# Shaping a minibinder against a SAM-dependent methyltransferase

The starting design is a 64-residue minibinder built from strands and helices, and the modelling finds no definite way for it to sit on its target, a SAM-dependent methyltransferase from Pseudomonadota. Every structure and change in binding described here is computed rather than measured.

Target sequence: MALLWSCCEKDILYQVRSAGSSIRLYTDGVLHSQFNPKQVLTGSIWDLLWLPLFFSPEPQVERILVLGTGAGAVIRQLHILFEPKQIVAIDNNPIHIKIAREYFGVEKEMASLHLADATEFLPRYRGTRFDLIIDDLFVSGGNIARRAVPCGEAWLKQLVRQLRTDGILCINFADREEFQLAPFFSLVGQDHRFANAFELSCPKIENIVLALVSTATDAASLRAHLQGTPVLSGMLARGALTYRVRPI

Starting binder: MIILTQRKGKDEIVIDLDNKTVEVHPAPSDEDYEELKELAKQFGAPDEVLKKLEEKHRENKEKN

Predicted structure:
């Protein structure tokens, strides 16, 4: 595994390493992002941030908001799989943005990548609402993964305000404790904002991804649509990703 | 803080919405300029910032 670049900024050590075709970002020795252009599935929690698009049999997504892009691995995955018209990507760490552009290959055609505080961005954004919002906002550095912006009622309302009526909202939580505090139940159900909510997870990883889905669907549909997607089905059959999806 | 950027290679436009500053390095295309201008409008950029962006782009083109 070759070291491509490193820096220490505000007592956080950033290391960009390569392993074969894979590019990886480590912060204080913890894997923060990875991308392999030859294998779109990472096999980890990051895949779960877009997997809910496959609740539709032929997902068509044009406008995506990514909050907390890190090195932009998810941007690369979204570009490969869906070729959306626009990805707006927000991160408050200028080192992440540098790494995304210089090492992870995030180019202008893939996403507009901006240095911003998501809590200021959302109330000030006046453009077209998004088909998919991914909230992956985590604290940089340290030895315990935690969300940078707690998913409380006020924050959840801000996210929903920027989502199209038919949109999907995906939120990454560090563990079940963070997940259980999120007040999304009042938004789910017949005659409510979202038709369904799903919990997605990977074995042996504490993270939980909440997917709030605007259309009526079920976990079996997600699995069937993934099995029917040629670019993914072979990799999934070989165990490239093991995941659970459970209705809430 | 909201800092909007458009970058292609070495060409870069940077808009700091809170400090109301604009930097252009070196000479981005007219297309890149228009895209970032539209994005800045989507973030509610005040007319002052949009005017600075236009002036900086014009100045940069006149130098080159």

Swaps are always made in the binder. Each mutant is built on the best design so far, called the reference, and is compared with it.

## The binder's first strand

Ile3Phe/Leu4Asn/Arg7Lys is computed to be unfavorable. Within the first strand, it enlarges one hydrophobic side chain, makes its neighbor polar and exchanges one positive group for another. Neither design has a reliable placement on the target, so contacts cannot explain the result.

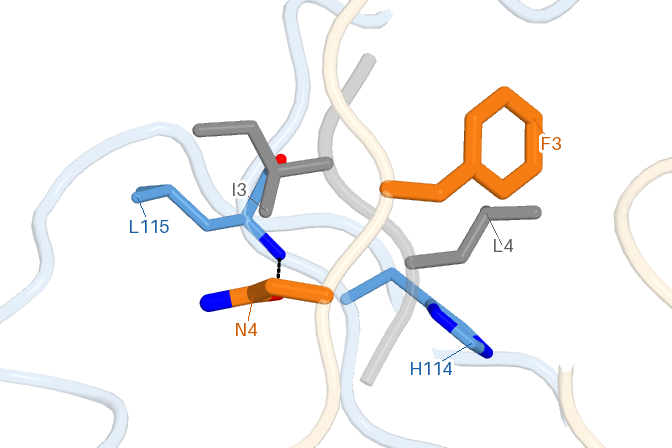
Ile3Phe and Leu4Asn with target His114 and Leu115, showing old side chains in gray, new ones in orange and target residues in blue. These views use one predicted model apiece and draw its polar contacts as dashes; only those that persist from model to model count as bonds in the text.

With Ile2Arg/Ile3Leu/Leu4Ala, predicted affinity is lower. The strand gains a charge and gives up hydrophobic surface that might be useful, but the binder's position remains uncertain.

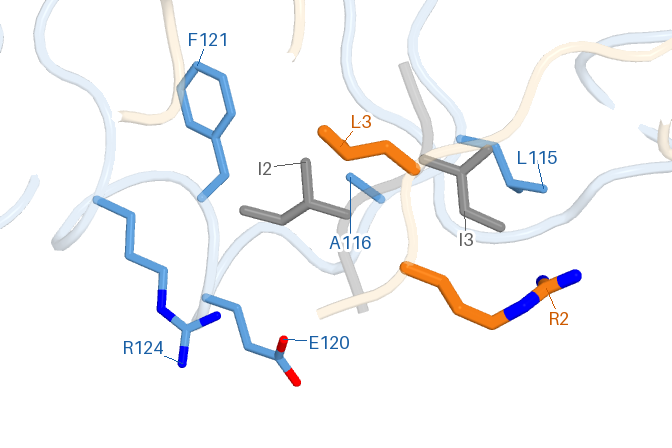
Ile2Arg and Ile3Leu with target Leu115, Ala116, Glu120, Phe121 and Arg124.

Lys8Glu is predicted to be damaging. This lone swap reverses a charge farther along the strand, although no target partner can be assigned to either side chain.

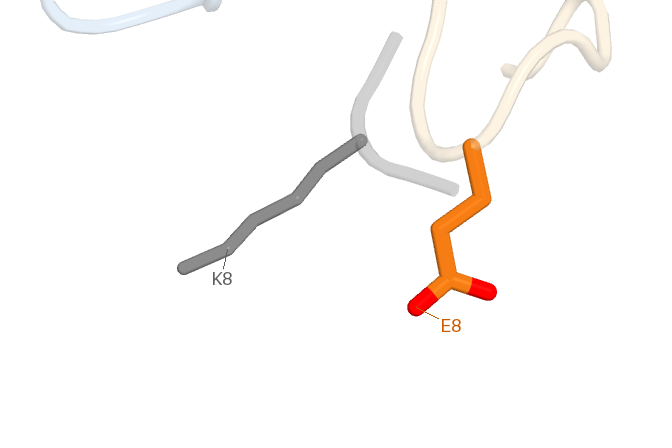
Lys8Glu, with the earlier binder overlaid on the mutant's pose and no target residue near enough to draw.

Thr5Ser is predicted to be tolerated, with essentially no change in binding. Serine keeps the hydroxyl and drops a methyl group. The binder still finds no settled position, and the swap is not kept.

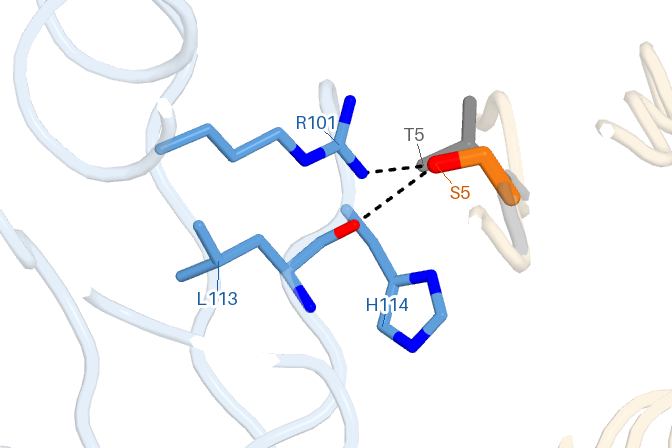
Thr5Ser with target Arg101, Leu113 and His114.

Ile3Arg/Thr5Val/Leu17Ala lowers predicted affinity. It adds a charge to the strand, removes a hydroxyl and trims a loop leucine. With no dependable complex to inspect, the cause is unresolved, and the starting design remains the reference.

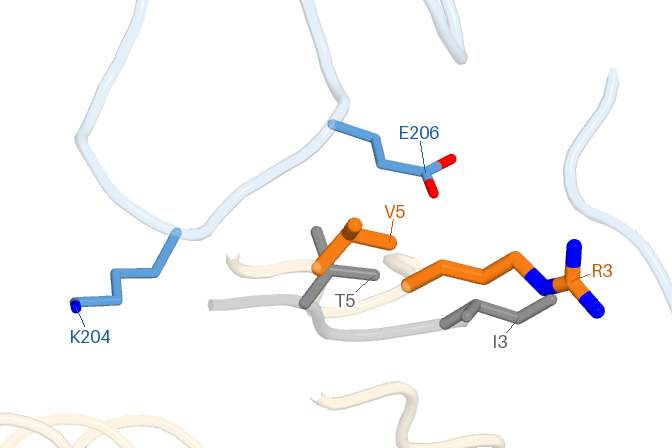
Ile3Arg and Thr5Val with target Lys204 and Glu206, the earlier binder overlaid on the mutant's pose.

## The first helix and its surroundings

Ala27Ser/Leu39Met/Gln42Tyr is computed to be strongly favorable and becomes the reference. The binder now has a well-defined seat. On its first helix, Tyr42 rests against target Tyr125 and Gly127, and its backbone hydrogen-bonds to that of target Arg126. Binder Met39, a turn away, only grazes target Gln86, Val88, Ser112 and His114, while Ser27, in a binder loop, makes no lasting contact.

A broad aromatic ring plausibly fits this target loop better than a flexible, polar glutamine does. The swaps arrive together, however, so tyrosine cannot be given sole credit.

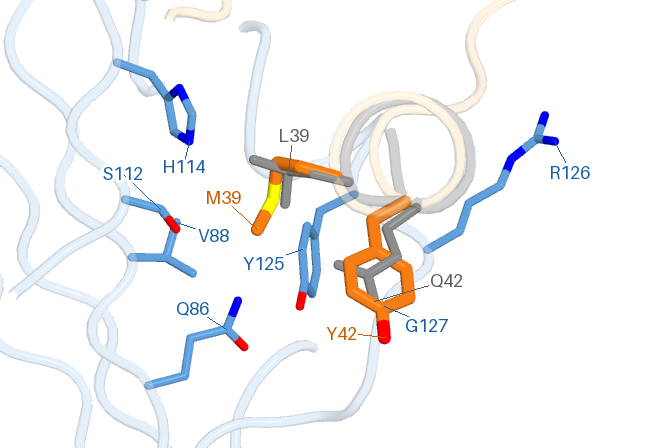
Gln42Tyr and Leu39Met with target Val88, His114, Tyr125, Arg126, Gly127 and nearby residues.

For Ile2Tyr/Ile3Trp/Glu35Ser/Tyr42Gln, predicted affinity is much lower, and the defined seat is lost. In the reference, binder Ile2 lies against target Ala116, Glu120 and Arg124. Binder Ile3 touches target Leu115 and shares a backbone hydrogen bond with it, as paired strands do, while binder Glu35 forms a salt bridge with target Lys108. Bulky rings may crowd the strand pairing, but losing the acid or Tyr42 could matter just as much.

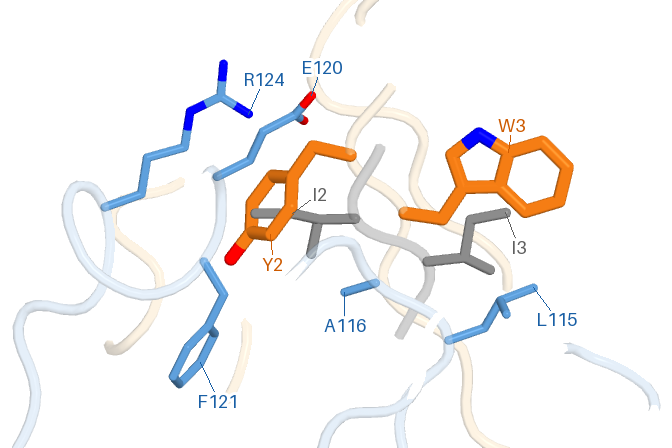
Ile2Tyr and Ile3Trp with target Leu115, Ala116, Glu120, Phe121 and Arg124.

Asp18Glu/Glu35Ala/Phe43Asn/Gly44Glu is predicted to be severely damaging, again leaving no reliable placement. Beforehand, binder Phe43 nestles against target Phe121 and Tyr125. In the binder's loops, Asp18 forms a salt bridge with target Arg124 while lying near the like charge of target Glu120, and Gly44 brushes the same arginine. Asparagine seems a poor match for the aromatic patch, and alanine cannot keep the bridge to target Lys108. Replacing glycine may also strain the turn after the helix, but these effects cannot be separated.

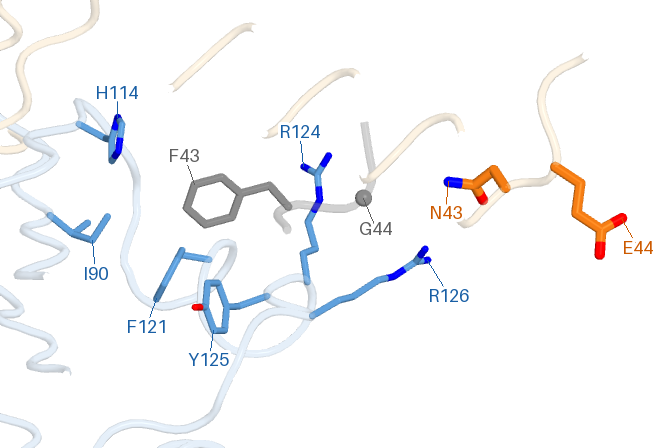
Phe43Asn and Gly44Glu overlaid on the reference pose, with target Ile90, His114, Phe121, Arg124, Tyr125 and Arg126.

Phe43Met is predicted to be advantageous and is carried forward. Methionine keeps the contacts with target Phe121 and Tyr125 and also reaches target Arg124, to which its backbone forms a hydrogen bond. Elsewhere, binder Glu31 gains a salt bridge with target Lys108, and binder Met39 meets target Tyr125. A flexible hydrophobic chain probably lets the helix settle more closely than a rigid ring allows.

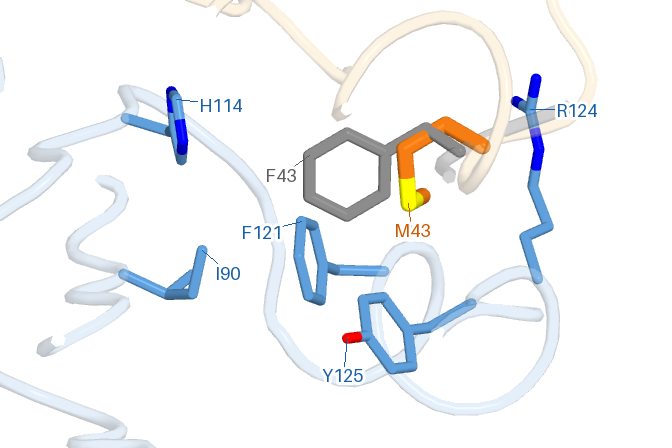
Phe43Met with target Ile90, His114, Phe121, Arg124 and Tyr125.

Predicted affinity falls sharply with Glu31Arg. The salt bridge from this helix position to target Lys108 disappears, and the arginine makes only glancing contact with target Glu109. The binder's first strand also loosens: Thr5 loses hydrogen bonds to target Arg101 and the backbone of target Leu113, and binder Gln6 parts from target Lys108. A likely reading is that a positive charge facing that lysine disturbs this whole end of the interface.

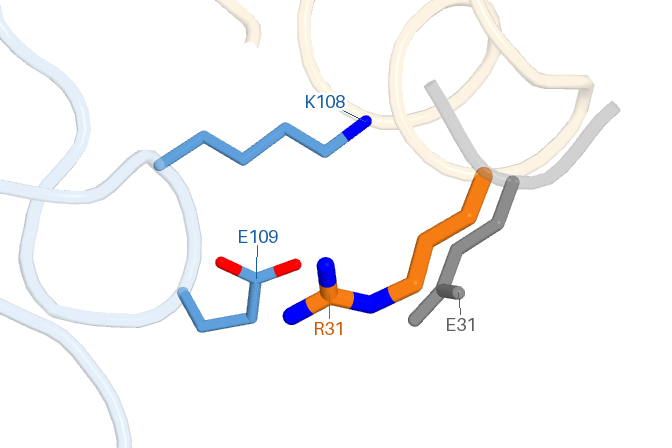
Glu31Arg with target Lys108 and Glu109.

## The target's loops and the binder's amino terminus

Tyr42Arg is computed to be highly unfavorable. The reference tyrosine lies across target Tyr125, Arg126 and Gly127 and keeps its backbone bond to that loop. The arginine instead forms a salt bridge with target Glu9, with the binder docked differently. The new charge pair apparently cannot replace the fit of the ring.

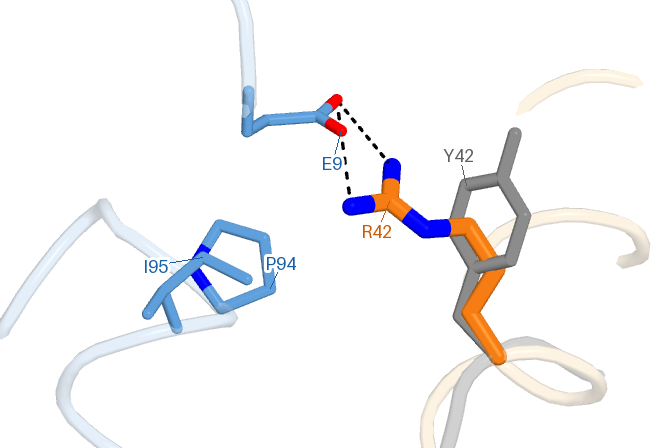
Tyr42Arg with target Glu9, Pro94 and Ile95, the earlier binder overlaid on the mutant's pose.

Met1Ile/Thr5Val/Gln6Thr has a far lower predicted affinity and no definite placement. In the reference, binder Met1 touches target Asn92, Leu115 and Ala116, and its backbone hydrogen-bonds to target Asp117 and Glu120. Binder Thr5 bonds to target Arg101, Leu113 and His114, and binder Gln6 leans on target Lys108. Valine lacks threonine's hydroxyl, while the other swaps put shorter, branched side chains in place of long ones. Lost reach, lost hydrogen bonding or both may be responsible.

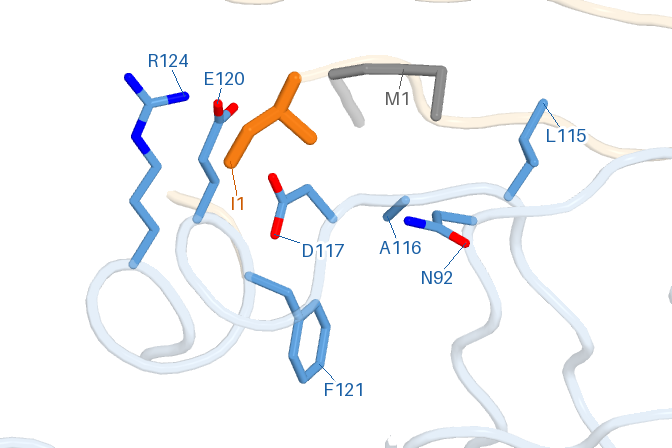
Met1Ile with target Asn92, Leu115, Ala116, Asp117, Glu120 and nearby residues.

Tyr42Lys is predicted to be very damaging. Position 42 gives up its contacts with target Tyr125 through Gly127, the binder takes another orientation, and the lysine merely skims target Glu9. Both long, positive replacements thus behave alike, suggesting that the target loop prefers a ring, disfavors added charge near its Arg126, or both.

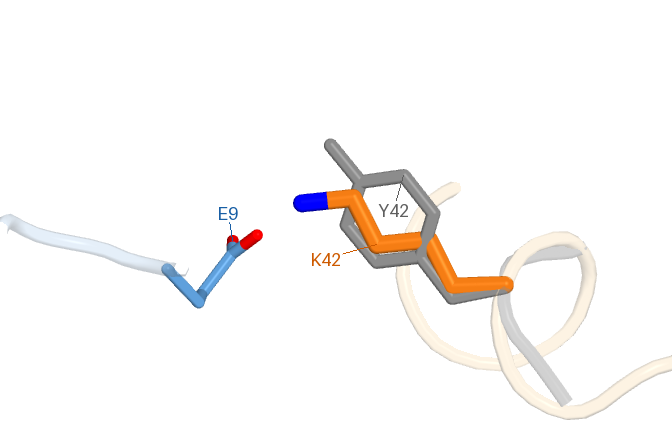
Tyr42Lys with target Glu9, the earlier binder overlaid on the mutant's pose.

## Around target His114 and Lys108

Thr21Arg/Met39Leu/His57Arg/Asn64Gln gives higher predicted affinity and becomes the reference. Only position 39 touches the target consistently: methionine meets target Val88 and Tyr125, whereas the restored leucine meets target His114 and Tyr125. The other swaps lie in the binder's third strand, second helix and tail.

Leucine may fit better beside the two rings, though indirect effects of the other swaps cannot be excluded. The contacts explain the gain only partly, since binder Thr5 loses its bonds to target Arg101 and Leu113, and binder Glu31 loses its bridge to target Lys108. That bridge therefore appears dispensable, which points to the added positive charge as the trouble with Glu31Arg.

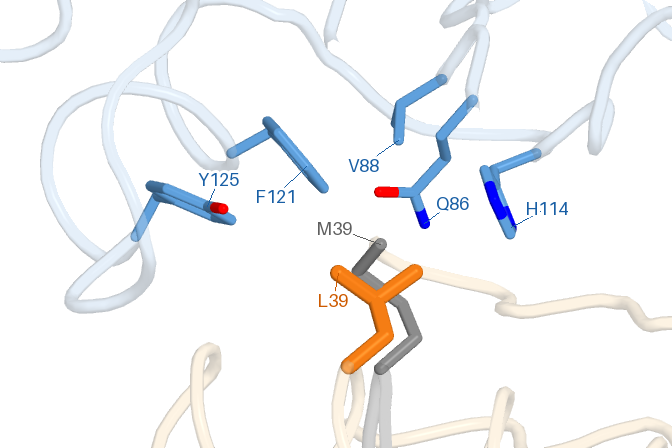
Met39Leu with target Gln86, Val88, His114, Phe121 and Tyr125.

Thr5Ser/Arg7Lys/Lys8Glu is computed to be strongly unfavorable. In the reference, the backbone of binder Thr5 bonds to target His114, while binder Arg7 and Lys8 lie against target Arg101 and Lys108, respectively, despite their like charges. All three positions disengage as the binder shifts. Binder Met1 slides from target Asn92, Leu115 and Ala116 onto Glu120 and Arg124, and binder Glu35 gains a bridge to target Arg101. Thr5Ser was neutral earlier, but in a binder without a defined seat, so it cannot be cleared here.

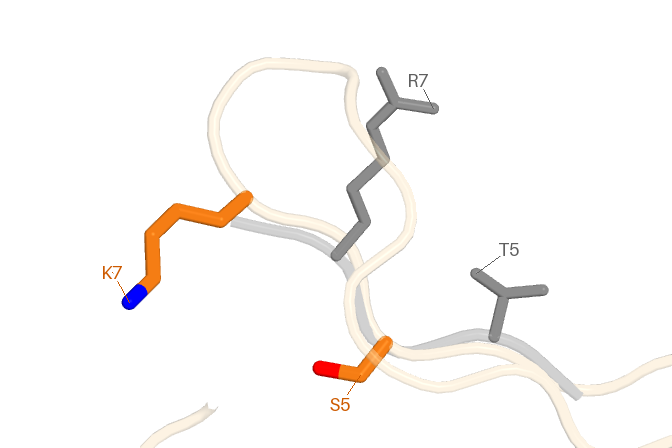
Thr5Ser and Arg7Lys, with the earlier binder overlaid on the mutant's pose and no target residue near enough to draw.

With Lys8Glu/Lys41Glu/Leu53Ile, predicted affinity is lower. Binder Glu8 stays against target Lys108 and adds a salt bridge to it, and binder Thr5 regains its bonds to target Arg101 and Leu113. However, the new acid also approaches target Glu109, and repulsion may offset those gains. The helix swaps at 41 and 53 have no persistent target contact but could act indirectly, so the cause remains uncertain.

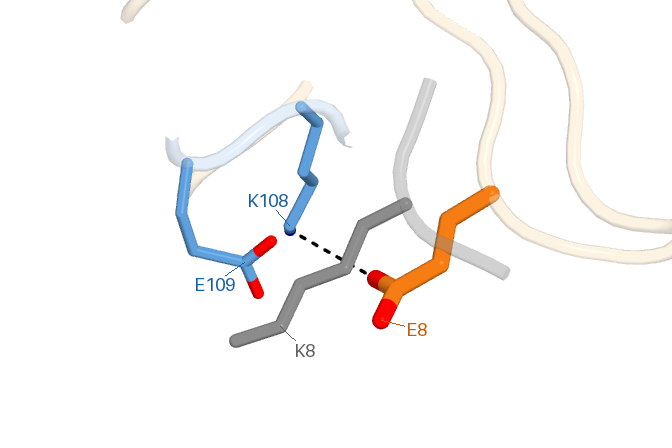
Lys8Glu with target Lys108 and Glu109.

Ile2Gln/Thr5Glu/Leu39Gln/Met43Val is predicted to be severely damaging, and the binder no longer docks reliably. Polar glutamines replace Ile2, which met target Ala116, Glu120 and Arg124, and Leu39, which met target His114 and Tyr125. Valine has less reach than methionine toward target Phe121, and position 5 gains a charge where it bonded to target His114. Weakening the strand and helix contacts together probably accounts for the loss.

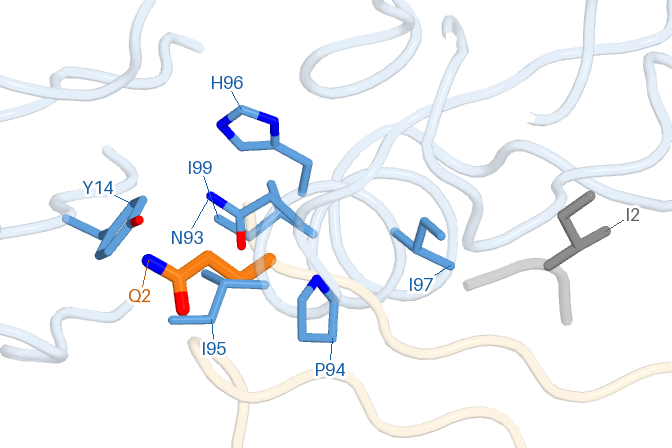
Ile2Gln overlaid on the reference pose, with target Tyr14, Asn93, Pro94, Ile95, His96, Ile97 and Ile99.

## The interface as a whole

The best design is Thr21Arg/Ala27Ser/Gln42Tyr/Phe43Met/His57Arg/Asn64Gln, with position 39 back at its original leucine. Its interface is modelled with confidence, and its predicted affinity is far higher than that of the start.

Final binder: MIILTQRKGKDEIVIDLDNKRVEVHPSPSDEDYEELKELAKYMGAPDEVLKKLEEKRRENKEKQ

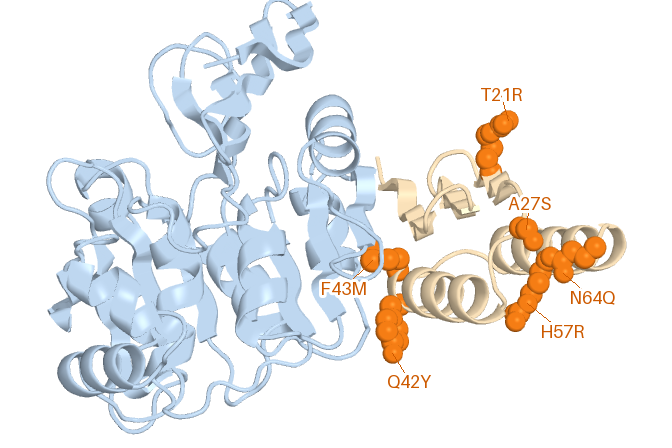
The final complex, with the target in pale blue, the binder in pale orange and side chains that differ from the start as orange spheres.

The predictions favor a binder that holds this target with both a strand and a helix. The strand pairs with the target backbone at Leu115, supported by aliphatic side chains at binder positions 1 to 4 and a backbone hydrogen bond from Thr5 to target His114. Mutants with bulky rings or polar groups at positions 2 to 4 fare poorly, although each carries several swaps.

On the helix, the predictions favor tyrosine at 42 against target Tyr125 through Gly127, flexible methionine at 43 against target Phe121, Arg124 and Tyr125, and a hydrophobic residue such as leucine at 39. Acids at binder positions 32 and 35 complement target Lys108.

The clearest things to avoid are positive side chains at binder positions 31 and 42. Glutamate at 8 also accompanies lower predicted affinity wherever it appears, even when it forms a salt bridge. On this surface, the predictions favor preserving the strand pairing and the fit against the aromatic patch over adding isolated charge pairs.